Reading a nanobody interface on PemK

A tryptophan sits on a strand of the growth inhibitor PemK from Sphingomonas, offering a broad aromatic face among valines, a leucine and an isoleucine. Helices and loops complete the site for our binder, a nanobody of 126 residues. Every structure and every effect on binding described here is a computational prediction, not a measurement.

Target sequence: MTDFRPGALARVPFPYVDKNRLSHRPAVVVAVVPDGPEGPLLWVLMVTSAENPRWPGDIDVIDNHAAVGLPAPSLIRTAKIATVAARDAEWRGDIGPDLWAAVCERLGRHAQAWQSA

Starting nanobody: QVQLVESGGGLVQAGGSLRLSCAASGRTFSIVPAGWFRQAQGKEREFVATISSSSGSTYYTNSVKGRFTISRDDATNTVYLQMNSLKPEDTAIYYCAALQAYRSSSTGAWVLSLYWGQGTQVTVSS

Numbering runs sequentially along each chain, not by an antibody scheme. That tryptophan is the target's W43, and at the start the binder's P33, T50, L99 and L114 lie against it. Each candidate is made by editing the reference, the best binder so far, and is compared with it.

What comes of V to I at position 32 in CDR1, with R to K at position 103 in CDR3? The pair is expected to help and becomes the reference. Valine rests on the target's L107, while isoleucine, one carbon larger, also reaches I81. Position 103 has no steady contact either way, so the added nonpolar packing is the likelier cause, though it is not tested alone.

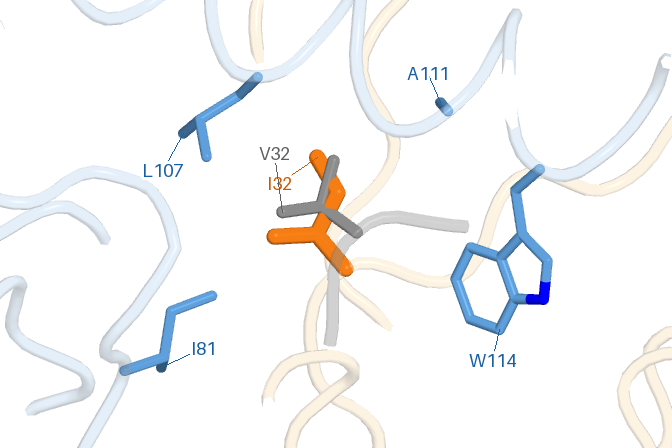
V to I at position 32 near the target's I81 and L107, with the old side chain gray, the new one orange and target residues blue. Each close-up shows one of several predicted models, with close polar atoms joined by dashes; the discussion ignores those that don't recur across predictions.

How does S to W at position 53 in CDR2 fare? Computed binding goes up, and this edit is carried forward. Serine meets only the target's W114, whereas the indole spreads over A79, I81, H110 and W114. Covering that largely nonpolar patch probably outweighs the loss of the hydrogen bond from the binder's T50 to the target's T83.

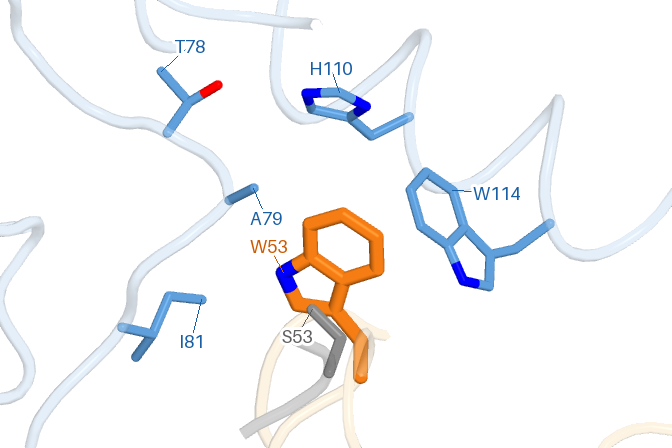
S to W at position 53, with the target's A79, I81, H110 and W114.

What about T to Y at position 28 in CDR1 and T to I at position 50 in CDR2? We get a much weaker predicted binder. Tyrosine settles against the target's Q115, and isoleucine adds T83 to its W43 contact. These gains do not explain the drop, although the binder's F47 does lose a backbone hydrogen bond to the target's D35.

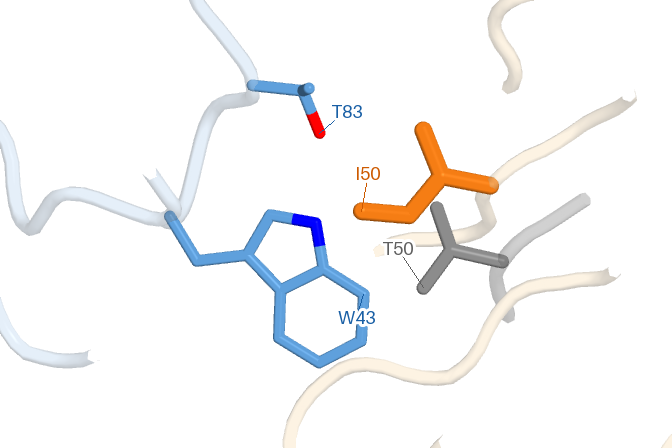
T to I at position 50, beside the target's W43 and T83.

Does V to A at position 111 in CDR3 matter? It is expected to hurt. Both side chains only graze the target's C104, so the contacts offer no explanation. Valine may help shape the loop between the binder's W110 and L112.

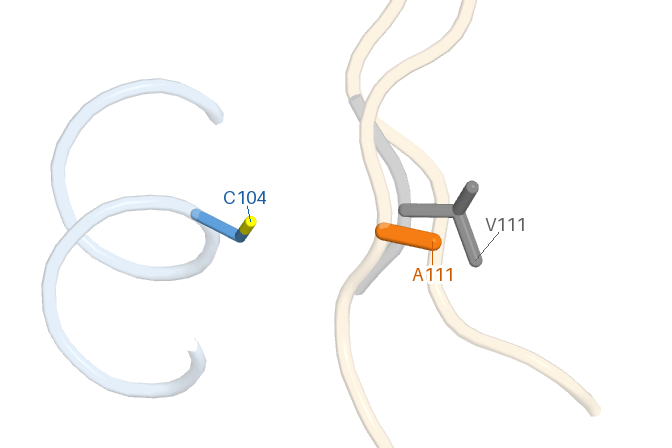
V to A at position 111, near the target's C104.

Suppose CDR2 takes T to K at position 50 and Y to R at position 59? Computed binding is about level, and the reference stays. Lysine keeps the target's W43 and hydrogen-bonds to T83 and the I81 backbone. Arginine, like tyrosine, lies on T83 and adds a bond to its backbone. Such bonds may only repay the cost of drawing charged groups out of water.

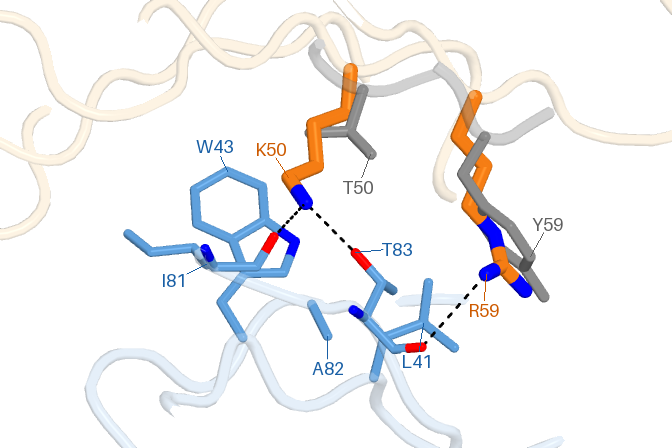
T to K at position 50 and Y to R at position 59, with the target's W43, I81 and T83.

Where do R to K at position 27 in CDR1 and L to A at position 114 in CDR3 lead? Computed binding falls sharply, and the binder cannot be placed reliably. In the reference, arginine brushes the target's Q115, and leucine brushes V32, V33 and W43. Alanine may leave a gap there, but either edit could be responsible.

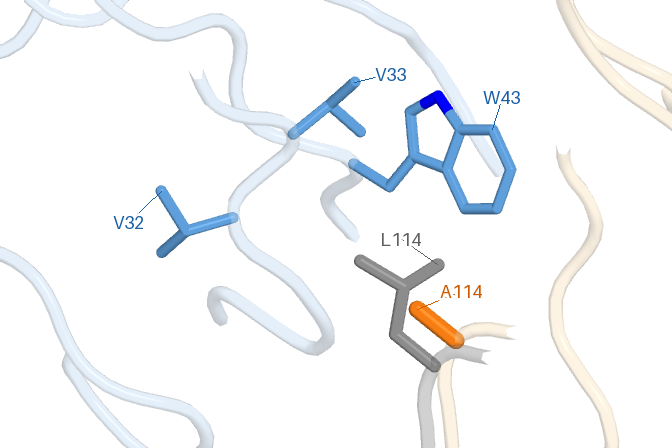
L to A at position 114, with the target's V32, V33 and W43.

And S to Y at position 54 in CDR2, with A to L at position 97 in CDR3? They are expected to hurt badly. Tyrosine trades serine's hydrogen bond to the target's A79 backbone for packing on A79, I81 and H110. Leucine presses on V33 and on W43, which alanine hardly reaches. The binder's framework residues F37, E44 and R45 lose contacts, suggesting that the bulk displaces them.

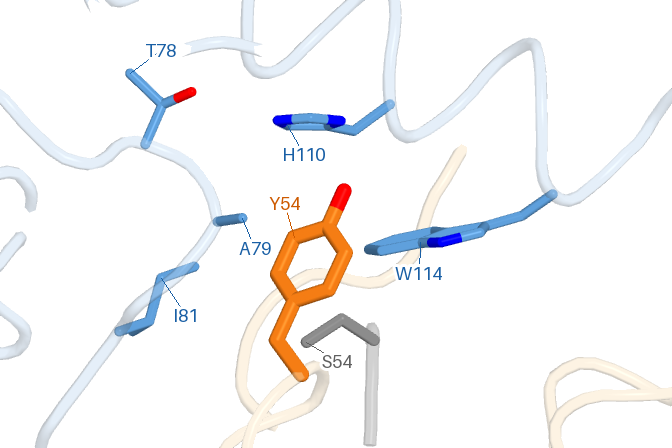
S to Y at position 54, with the target's A79, I81 and H110.

What if CDR1 takes T to R at position 28 and P to G at position 33? This is expected to be a weaker binder. Arginine, like threonine, scarcely meets the target's Q115. Proline covers W43 and I81, while glycine retains only a faint touch on W43, so lost nonpolar cover is a plausible cause.

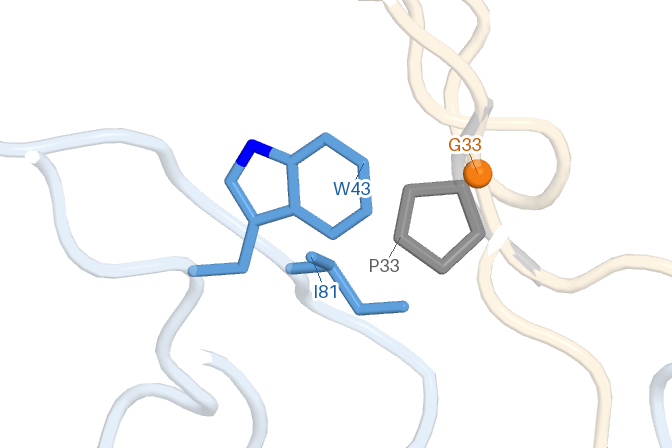
P to G at position 33, beside the target's W43 and I81.

How about I to F at position 32 and L to I at position 114? Computed binding goes down. Phenylalanine adds the target's A111 to L107, and isoleucine firms up a light contact by resting on A31 and W43. However, the binder's F29 loses its backbone hydrogen bond to the target's Q115, so the new shapes may shift CDR1.

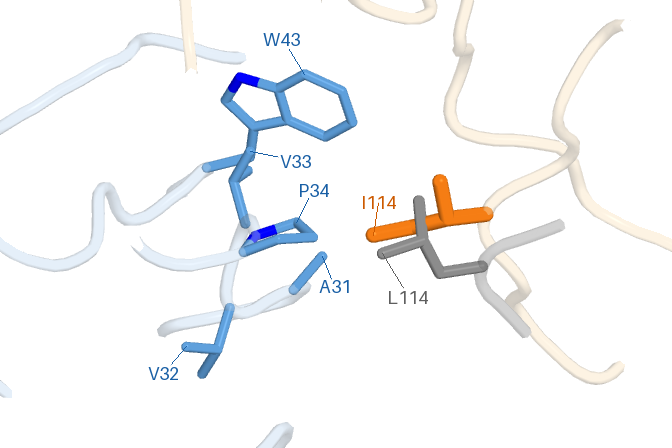
L to I at position 114, with the target's A31, V33 and W43.

What happens with L to N at position 112 and L to Y at position 114? The candidate is expected to be a far weaker binder, with no dependable placement. The reference's L112 nestles among the target's V30, W100 and L107, an oily setting that probably suits an amide poorly. Tyrosine may also crowd the space near W43.

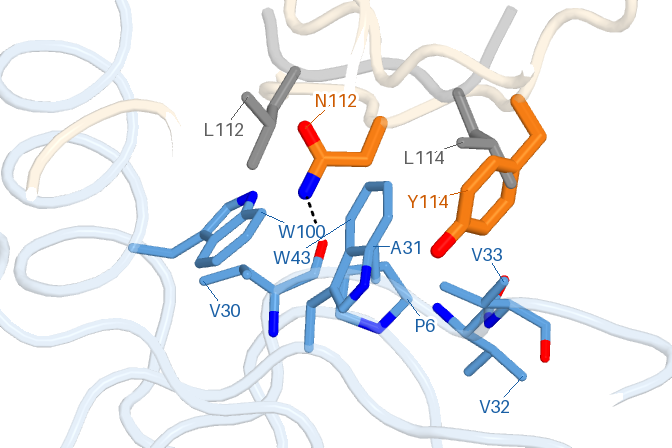
L to N at position 112 and L to Y at position 114, with the target's V30, W43 and W100.

What does T to L at position 28 do alone? It is expected to make little difference and is not kept. Leucine makes fuller contact with the target's Q115 than threonine does, but covering a polar residue at the rim seems to earn little.

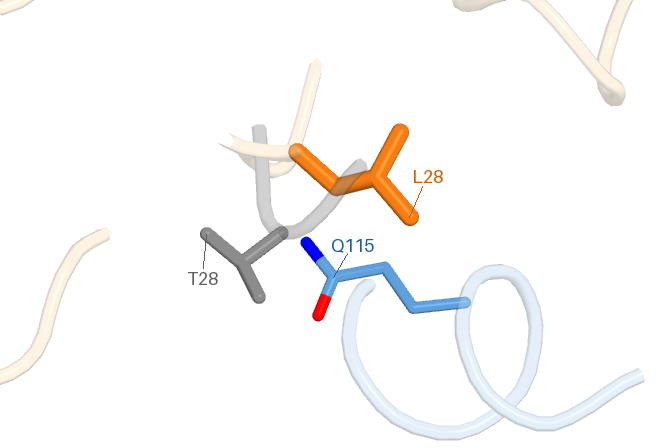
T to L at position 28, beside the target's Q115.

What follows from A to Y at position 34 in CDR1? Computed binding drops steeply, leaving the binder's placement uncertain. Alanine only just meets the target's W43, and this single edit suggests there is no room for a large side chain.

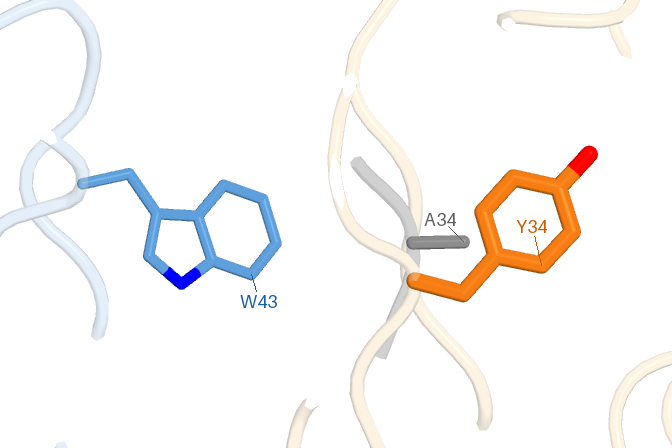
A to Y at position 34, near the target's W43.

Now take W to Q at position 53 and L to E at position 99 in CDR3: what results? The pair is expected to hurt greatly, and no trustworthy complex emerges. Glutamine gives up the indole that spans the target's A79, I81, H110 and W114. Glutamate brings charge to where leucine lies on V30, A31 and W43. Either could be costly.

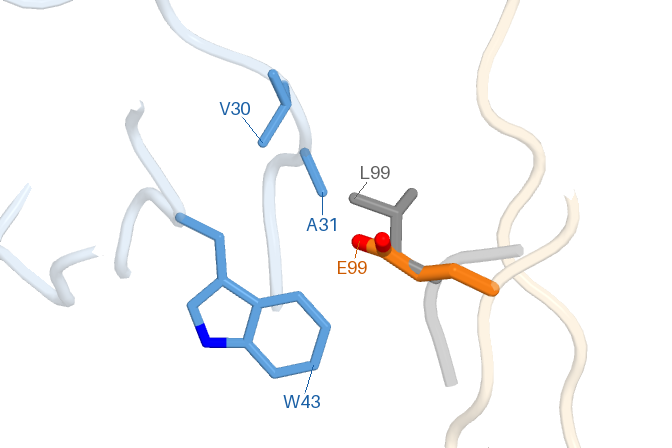
L to E at position 99, laid onto the earlier design's pose, with the target's V30, A31 and W43.

What of F to W at position 29 and A to K at position 34, both in CDR1? Computed binding goes far down. Neither new residue holds a steady contact, so position 29's backbone bond to the target's Q115 goes, as does alanine's light touch on W43. The binder's W110 also leaves the target's G108 and Q112. Crowding at 34 would fit the tyrosine result, though the tryptophan may contribute.

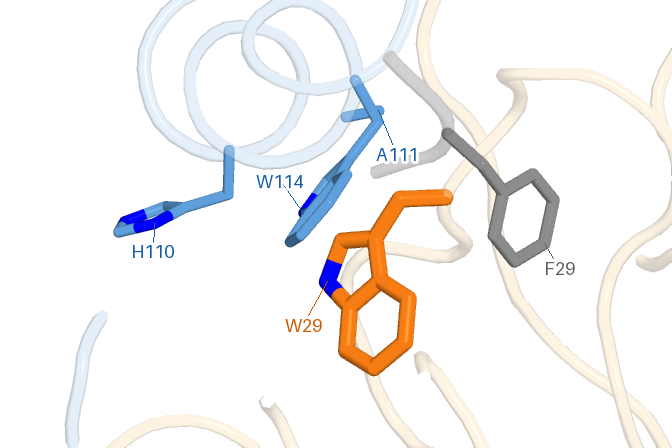
F to W at position 29, with the old binder laid onto the new pose, near the target's H110, A111 and W114.

How does CDR1 respond to S to R at position 30 and P to I at position 33? The candidate is expected to be a stronger binder and becomes the reference. Arginine's long chain extends serine's contact with the target's A111 to Q112. Isoleucine preserves proline's nonpolar cover of W43 and I81, and the binder's I31 gains a backbone hydrogen bond to the target's Q115. The two edits cannot be credited separately.

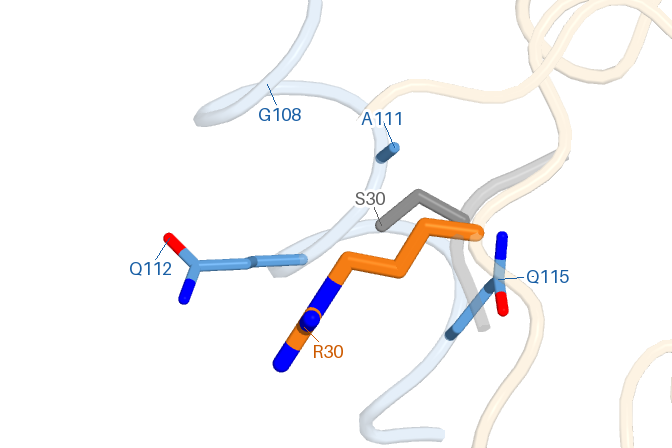
S to R at position 30, with the target's A111, Q112 and Q115.

Where do Y to D at position 59 and L to F at position 114 leave us? They are expected to hurt. The short aspartate loses tyrosine's hold on the target's T83. Phenylalanine adds P34 to leucine's V33 and W43, but the binder's F37, E44 and R45 lose contacts with the target's P34 and G36, perhaps nudged aside by the ring.

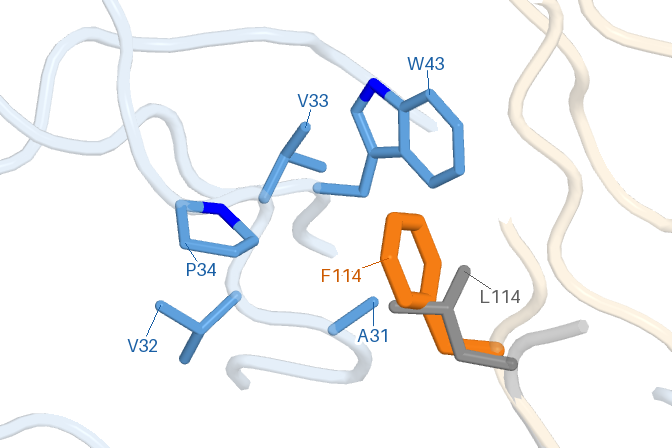
L to F at position 114, with the target's V33, P34 and W43.

What is the effect of G to W at position 35 in CDR1 and S to D at position 54? Computed binding plunges, and the docking is unreliable. Glycine lies just within reach of the target's W43, where an indole may not fit. Serine touches W114 and donates a hydrogen bond to the A79 backbone, which a charged aspartate side chain could not supply.

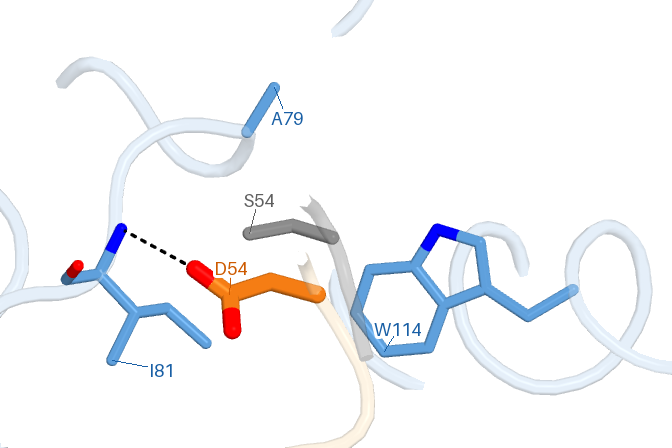
S to D at position 54, with the target's A79, I81 and W114.

The best design overall carries R30, I32, I33, W53 and K103. It is expected to be a much stronger binder than the start, and its interface is modelled with confidence.

Final nanobody: QVQLVESGGGLVQAGGSLRLSCAASGRTFRIIIAGWFRQAQGKEREFVATISWSSGSTYYTNSVKGRFTISRDDATNTVYLQMNSLKPEDTAIYYCAALQAYKSSSTGAWVLSLYWGQGTQVTVSS

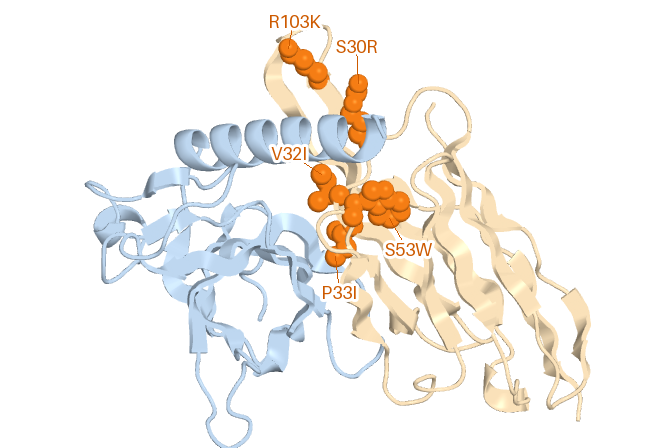
The final complex, with the target pale blue, the binder pale orange and side chains that differ from the start as orange spheres.

So what does this target want? The predictions favor nonpolar side chains of fitting size around its W43, supplied by the binder's I33, F37, L99 and L114. Along the target's helices they favor I32 on L107, L112 against W100 and L107, W110 across C104 to Q112, and a large aromatic at 53 against W114, the one gain traced to a single edit. The best design also has R30 reaching the target's Q112, S54 bonded to the A79 backbone and Y59 on T83, while the framework's R45 and F47 bond to the target's loop from P34 to G36.

The predictions argue against bulk at binder position 34 and against trimming V111. Less certainly, since these edits come in pairs, they disfavor bulk at 35 and 97, polar side chains at 99 and 112, glycine at 33, and replacing S54 or L114. Extra contacts alone are no assurance of better predicted binding.